User: Which surface does this minibinder cover on its target, a YceD family protein from Thiobacillus?

Target: MSAFPRLAREFTQGALFCRVAGQTDQRGGLSLLLAIHGEVELTCQRCLGGMRHTVQIERTLHLARNETELERLDALPDGDAILAGEKLNLVDLVEDEVLLSLPLAAMHAEGECPA

Starting binder: HEFDPDMSDEEANKMAADILKNASIEPGGVWILEFEIVNGETIILSLEINGELVYEKEKKLLQ

Co-folded model of the target and the binder:
């Protein structure tokens, strides 16, 4: 059973190393350092064969609880702020980050399809 | 609180899943979770809570 069902659906093979470092302050505010690295196999839309794709993601995220906090956090030079409720689903976040890093149409470079 | 270094793979997976789905488990806490996703399977590598390594997957190559 996969903890990351959307990624399991998108990749034929692959390995990703993930490191998530989190700090929750006394009021429940969350700051995250997210690092995702690896290689996955995508399906080429031209030949339907496997193609390698390298994933390299490093993000610092701050969870803003309201728009005033979001504005303050966005003014700082380190990392992005996102507006969210009391809790953040990291499964969804990791899946979103990886899926957004994929090409819109996965295809081998010209002439690299095996046939 | 003192964590048992013998935390089982099942206990580590449960705690990691809780962190992944509810990323504010404890106010004022600091945690570091490392894992791999291999062909859709999640493998927990290590978990550190408040500076203490509470779980680390054993290396298969040591034997």
């Amino acid at each position: 059973m996969s903890a990351f069902p959307r990624l399991a659906r998108e990749f034929t093979q692959g390995a990703l190393f993930c490191r998530v470092a989190g700090q929750t302050d006394q009021r429940g505010g969350l700051s995250l350092l997210l690092a995702i690295h690896g290689e996955v196999e995508l399906t080429c839309q031209r030949c339907l064969g496997g193609m390698r794709h390298t994933v390299q993601i490093e993000r610092t995220l701050h969870l803003a609880r309201n728009e005033t906090e979001l504005e303050r956090l966005d003014a700082l030079p380190d990392g992005d702020a996102i507006l969210a409720g009391e809790k953040l689903n990291l499964v969804d976040l990791v899946e979103d980050e990886v899926l957004l890093s994929l090409p819109l149409a996965a295809m081998h470079a010209e002439g690299e399809c095996p046939a | 609180h003192e964590f048992d270094p013998d935390m089982s793979d099942e206990e580590a997976n449960k705690m990691a899943a809780d962190i992944l789905k509810n990323a504010s488990i404890e106010p004022g806490g600091v945690w570091i979770l490392e894992f791999e996703i291999v062909n859709g399977e999640t493998i927990i590598l290590s978990l550190e809570i408040n500076g203490e390594l509470v779980y680390e997957k054993e290396k298969k190559l040591l034997q």

Expert: It covers an exposed strand edge, roughly target Gly14 to Thr24, which the binder's first strand joins through backbone hydrogen bonds. Target Phe4 and Leu90 offer hydrophobic patches alongside. All structures and binding effects here are computed, not measured. Each round is compared with the incumbent, the best design so far, and its edits carry forward only if it takes that place.

User: What do Ser24Glu and Glu58Gly do?

Expert: Predicted binding is essentially unchanged. Binder Ser24 only grazes target Glu86 and Lys87, while glutamate rests against Lys87 without forming a salt bridge. Binder position 58 has no steady target contact either way.

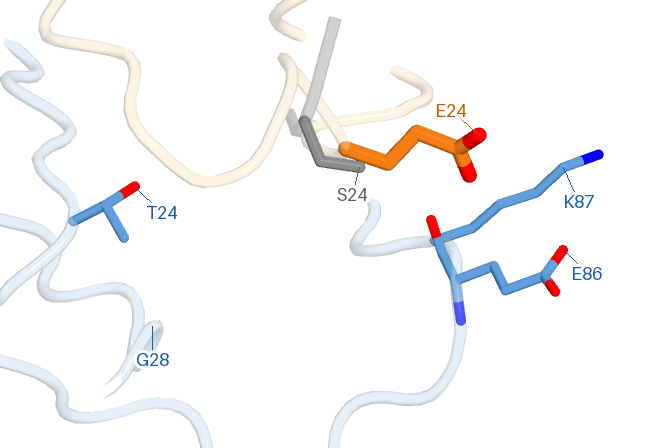
Ser24Glu near target Glu86 and Lys87, with the old side chain gray, the new orange and the target blue. Here and below, any dashes link polar atoms that lie close in one sampled model; a bond that most other predictions lack is treated as absent in the text.

User: And Leu33Trp, Ile37Phe and Gly40Tyr?

Expert: They are predicted to be severely damaging, leaving no reliable pose. The original residues hydrogen-bond to target Val20, Leu16 and Ser2 respectively, and binder Ile37 touches target Phe4 and Cys18. The aromatic rings may crowd the strand pairing, though none is tested alone.

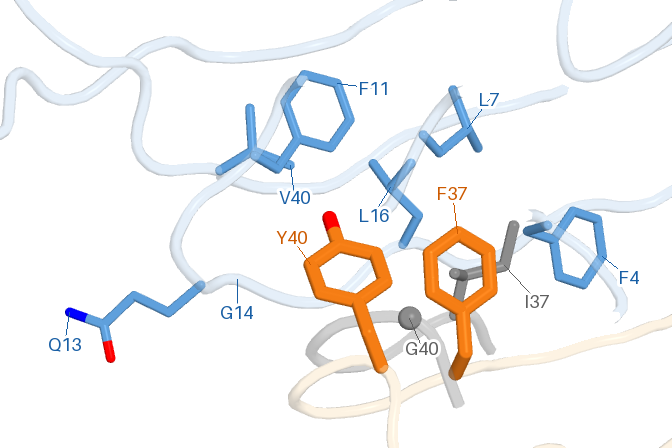
Ile37Phe and Gly40Tyr with target Phe4, Leu7, Phe11 and Leu16.

User: What about Ala23Ser with Asn39Arg?

Expert: The pair is predicted to be tolerated. Serine keeps alanine's contact with target Leu90 and adds a backbone bond to Leu88, while arginine loses asparagine's hydrogen bonds to target Gly14. Gain and loss may cancel.

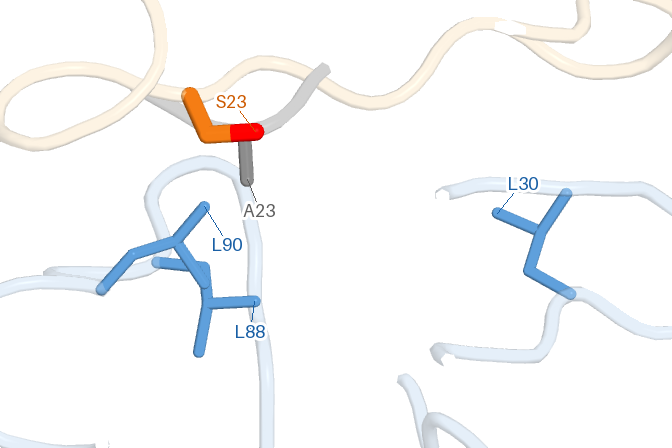
Ala23Ser with target Leu30, Leu88 and Leu90.

User: How do Glu34Asp and Glu41Gln fare?

Expert: They come out level in the prediction. The shorter aspartate still touches target Phe17 and retains the salt bridge to Arg19. Binder position 41 only brushes target Met1, before and after.

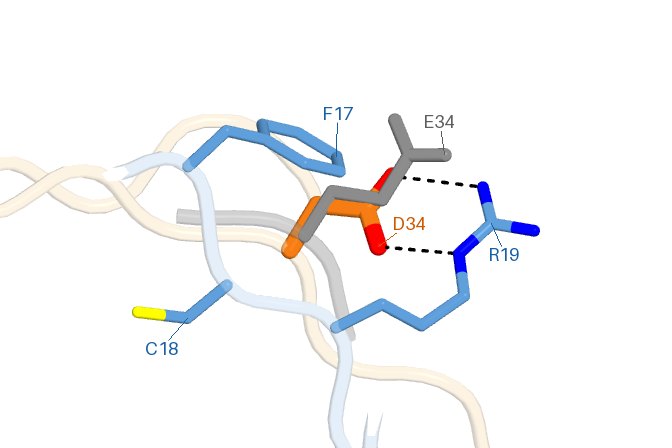
Glu34Asp with target Phe17, Cys18 and Arg19.

User: What happens with His1Asn and Ile19Met?

Expert: Predicted binding is much stronger, and this becomes the incumbent. Binder position 1 has no steady contact, and helix position 19 goes from skimming target Leu90 to skimming Leu88 too. Binder Gly28 gains a hydrogen bond to target Thr24, but that also appears in neutral rounds, so the contacts leave the gain unexplained.

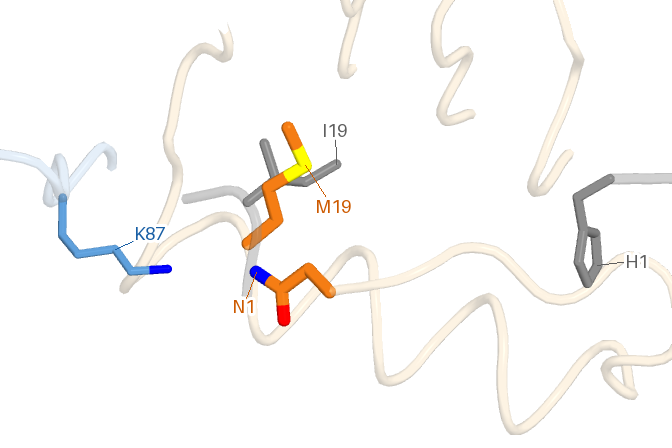
Ile19Met and His1Asn with target Lys87.

User: What about Leu20Phe and Ala23Trp?

Expert: They are predicted to impair binding. Phenylalanine reaches target Phe4 and Leu90 but loses leucine's backbone bond to Val91. Tryptophan adds side-chain contact with target Leu88. Despite the extra contact, the rings may be too bulky for a close backbone approach.

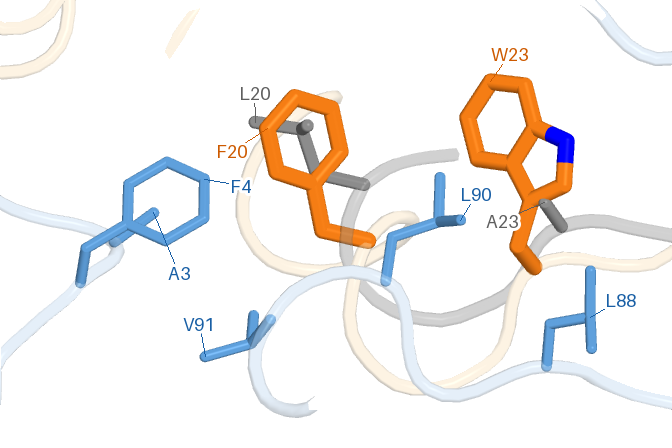
Leu20Phe and Ala23Trp with target Phe4, Leu88, Leu90 and Val91.

User: And Leu20Gln, Ile32Trp and Ile37Leu?

Expert: These come out behind in the prediction, with a shifted pose. Glutamine loses the backbone bond to target Val91, and tryptophan touches target Phe17 as well as Arg19. Leu37 leaves target Phe4 for Leu7, Ala8 and Phe11, its backbone bond moving from Leu16 to Gly14. A polar residue beside hydrophobic target Leu90 is one plausible cost.

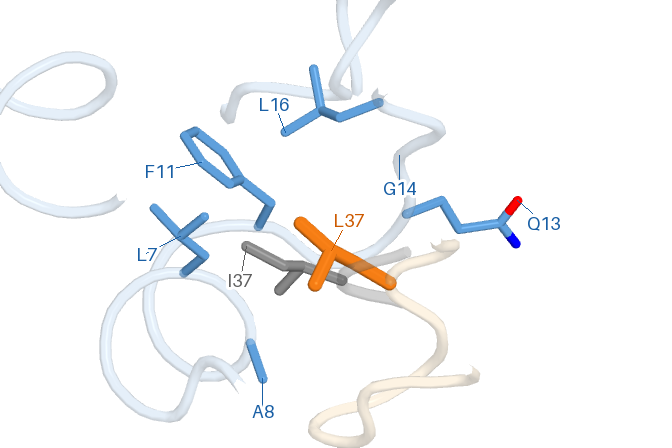
Ile37Leu with target Leu7, Ala8, Phe11 and Gly14, the old binder laid onto the new pose.

User: What do Ser24Lys and Thr42Trp do?

Expert: Predicted binding is weaker. Tryptophan adds target Ala3 to threonine's contact with Phe4, but binder Asn39 loses its bonds to target Gly14. Lysine only grazes target Glu86 and no longer reaches Lys87. The large ring may displace the neighbouring binder loop, or the lysines may repel.

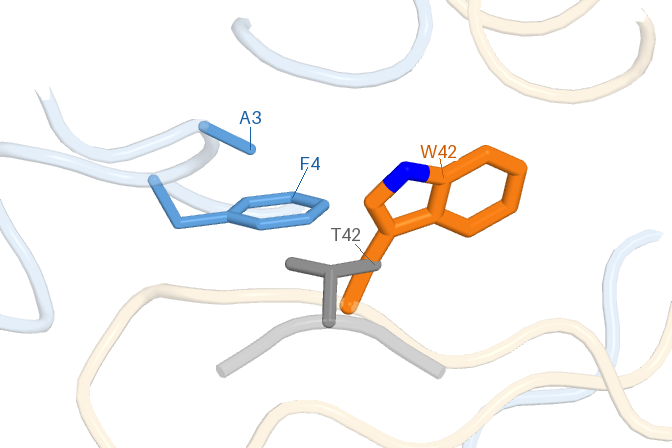
Thr42Trp with target Ala3 and Phe4.

User: How about Ala23His, Gly29Ser and Leu33Met?

Expert: They are predicted to diminish binding. Histidine loses alanine's contact with target Leu90. Serine gains a backbone bond to target Gly22, and binder position 33 switches its backbone partner from target Val20 to Cys18. The lost hydrophobic contact may matter, but the edits are not separated.

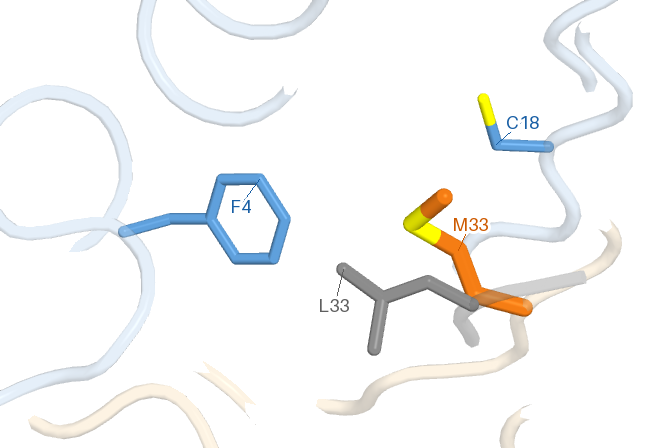
Leu33Met with target Phe4 and Cys18, the old binder laid onto the new pose.

User: And Leu20Lys, Leu33Val and Glu34Gln?

Expert: Predicted binding is far weaker, and the pose moves. Lysine gives up the backbone bonds to target Leu90 and Val91. Valine pairs with target Cys18 instead of Val20, and glutamine loses the salt bridge to target Arg19. Charge beside a hydrophobic patch is a likely contributor.

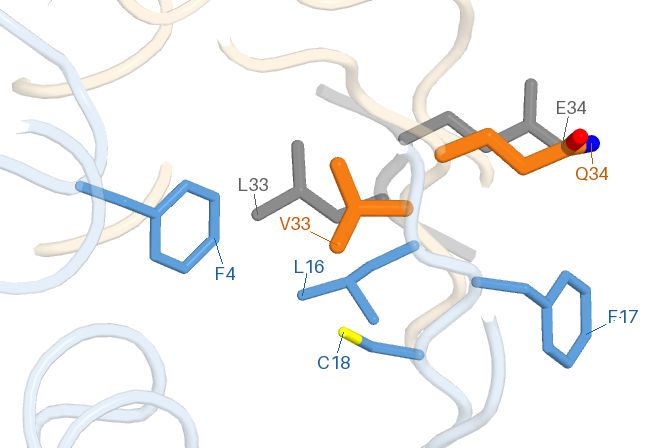
Leu33Val and Glu34Gln with target Phe4, Phe17 and Cys18, the old binder laid onto the new pose.

User: What about Asn1Thr, Met19Tyr and Leu20Pro?

Expert: They are predicted to be tolerated, though the pose shifts. Neither threonine nor tyrosine holds a steady target contact. Proline keeps the backbone bond to target Leu90 and trades the one to Val91 for nonpolar contact with both. Its compact ring may suit this end of the helix.

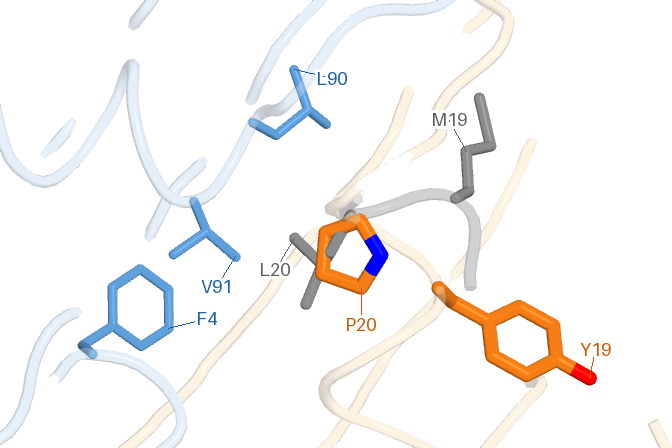
Leu20Pro and Met19Tyr with target Phe4, Leu90 and Val91.

User: How do Met15Leu, Ile32Tyr and Glu58Gly fare?

Expert: They are predicted to improve binding, giving a new incumbent. Tyrosine lies against target Phe17 and Arg19, where isoleucine reaches only Arg19, and binder positions 15 and 58 have no steady contact. The pose shifts, bringing binder Leu20 against target Phe4 and Leu90. An aromatic ring suits phenylalanine and arginine neighbours, but tryptophan makes the same contacts in a losing combination, so tyrosine's share is uncertain.

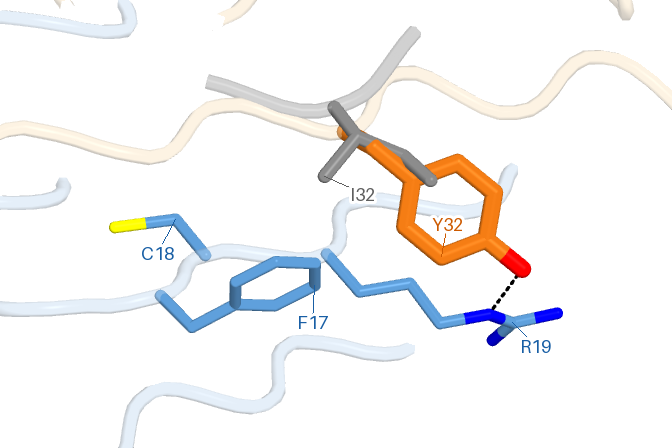
Ile32Tyr with target Phe17 and Arg19, the old binder laid onto the new pose.

User: And Asn13Leu with Leu20Met?

Expert: This pair comes out behind in the prediction. Leu13 loses asparagine's contact with target Ser2 and its hydrogen bond to the Ala3 backbone, which a hydrocarbon side chain cannot make. Methionine gains a backbone bond to target Val91 but loses side-chain contact with Leu90. The pose shifts, and either loss could be responsible.

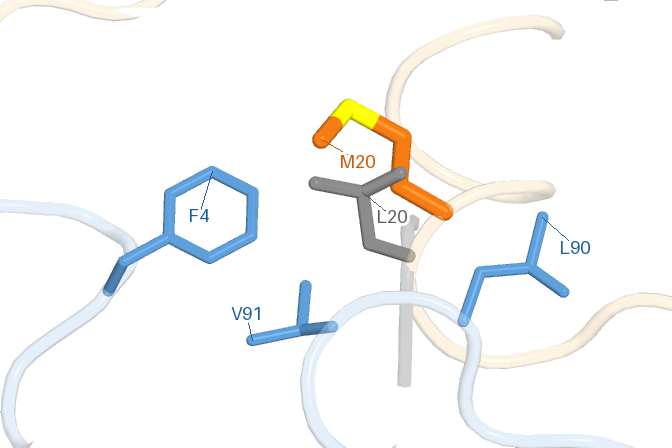
Leu20Met with target Phe4, Leu90 and Val91.

User: What do Val30Gln and Asn39His do?

Expert: Predicted binding stays about the same. Glutamine replaces valine's nonpolar contact with target Arg19 with a hydrogen bond and still touches Ala21, although binder Tyr32 loses target Phe17. Binder position 39 only brushes target Thr12 either way.

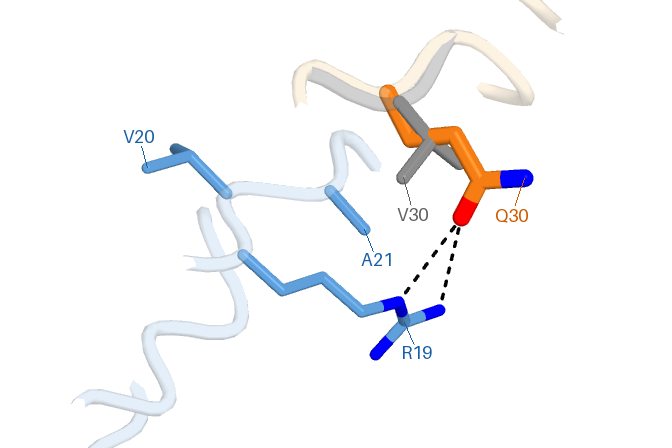
Val30Gln with target Arg19, Val20 and Ala21.

User: What about Ala23His, Asn39Leu and Glu41Asp?

Expert: They are predicted to be damaging. Histidine again keeps the backbone bond to target Leu88 but loses contact with Leu90, while binder positions 39 and 41 remain peripheral. The repetition suggests that position 23 has little room for a ring.

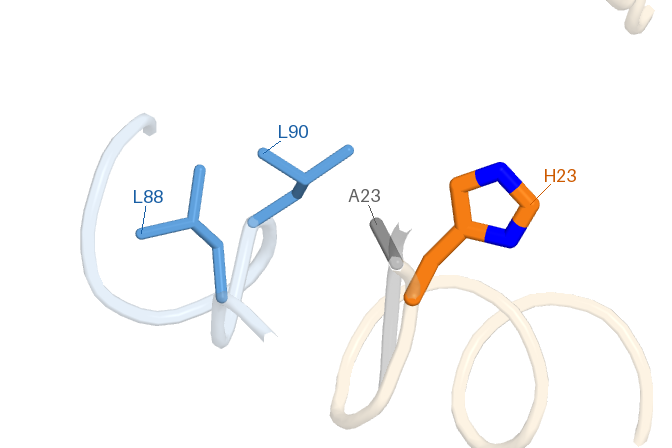
Ala23His with target Leu88 and Leu90.

User: And Lys21Ser, Ala23Val and Leu33Met?

Expert: They come out even in the prediction. Serine loosens lysine's contacts with target Asn89 and Val91, while valine preserves alanine's with Leu88 and Leu90. Methionine keeps the backbone bond to target Cys18, its side chain moving from Phe4 to Cys18. Its neutrality here casts further suspicion on its earlier companions, Ala23His and Gly29Ser.

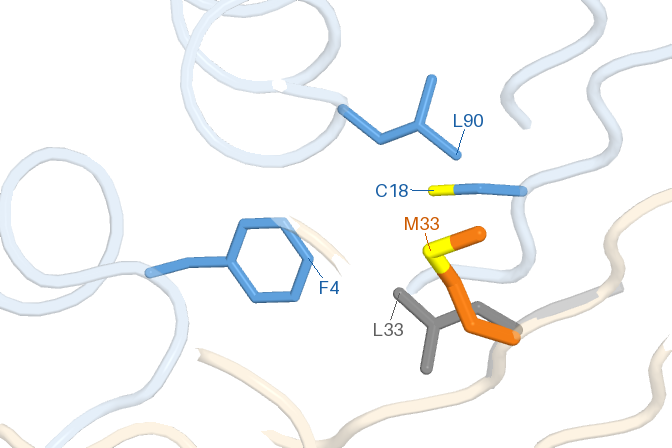
Leu33Met with target Phe4, Cys18 and Leu90.

User: How about Ser24Asn, Ile25Leu and Glu26Phe?

Expert: They are predicted to be tolerated. Asparagine settles against target Lys87, and leucine keeps target Val20 and Leu88 but loses Leu32. Phenylalanine covers target Gly22, Gln23, Leu30, Leu32 and Leu63, which glutamate largely misses. Binder Pro27 and Gly28 lose their hold on target Leu30 and Gly22, perhaps offsetting that gain.

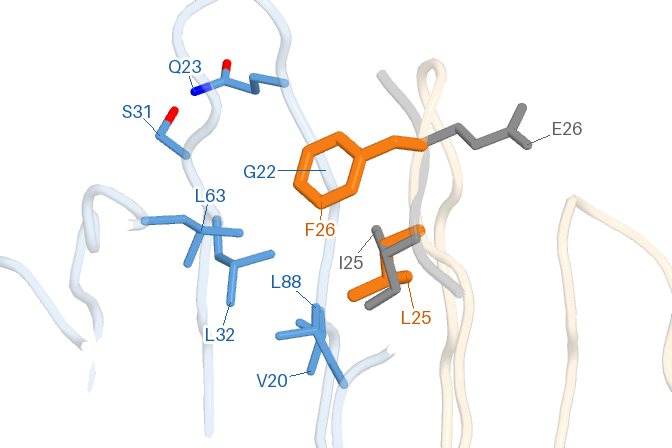
Ile25Leu and Glu26Phe with target Val20, Gln23, Leu32, Leu63 and Leu88.

User: What happens with Ile25Leu, Glu36Val and Asn39Thr?

Expert: They are predicted to impair binding greatly. The pose shifts, with binder position 25 leaving target Val20, Leu32 and Leu88 for Thr24, Leu30 and Leu63. Valine touches target Phe17 instead of Ala15, and threonine stays peripheral. Since Ile25Leu is tolerated in other company, the combination may be sliding the binder along the strand.

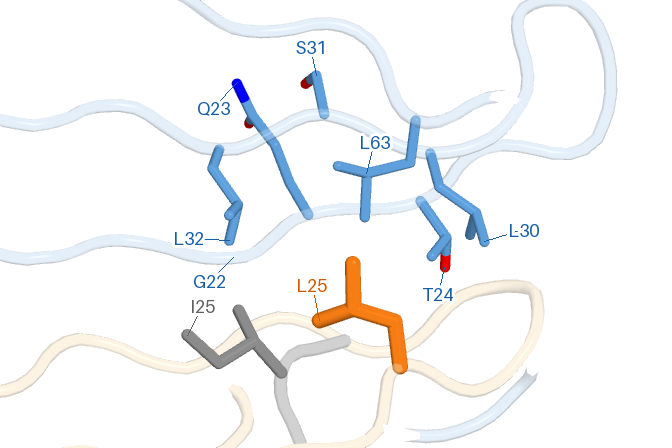
Ile25Leu with target Thr24, Leu30 and Leu63.

User: Which design is best overall?

Expert: The one carrying His1Asn, Met15Leu, Ile19Met, Ile32Tyr and Glu58Gly. Its predicted binding is far stronger than the starting design's, and its interface is confidently modelled.

Final binder: NEFDPDMSDEEANKLAADMLKNASIEPGGVWYLEFEIVNGETIILSLEINGELVYEKGKKLLQ

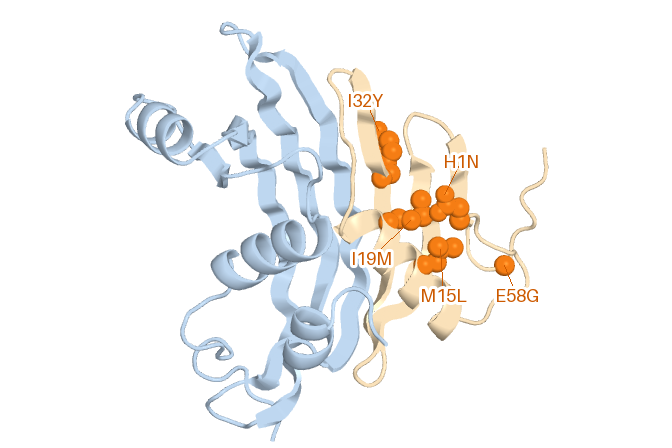
The final complex, with the target pale blue, the binder pale orange and side chains that differ from the start as orange spheres.

User: What does this target want from a binder?

Expert: The predictions favor a strand paired along target Gly14 to Gly22, here through binder Gly28, Gly29, Trp31, Leu33, Phe35 and Ile37. The last four supply hydrophobic side chains for target Leu90, Phe4, Leu7 and Phe11. On the strand's other face, binder Tyr32 covers target Phe17 and Arg19, and either acidic residue is tolerated at position 34.

Beside the strand, they favor leucine at binder position 20, with proline tolerated, and a small residue at 23, both against target Leu90. Binder Ile25 provides hydrophobic contact with target Val20, Leu32 and Leu88, while polar Asn13 and Thr42 hold target Ser2 and Ala3.

The edits to avoid, with the caution that all appear in combinations, are polar, charged or larger residues at binder position 20, rings at 23, and bulky aromatics at 33, 37, 40 and 42. Extra contact alone does not reliably strengthen predicted binding.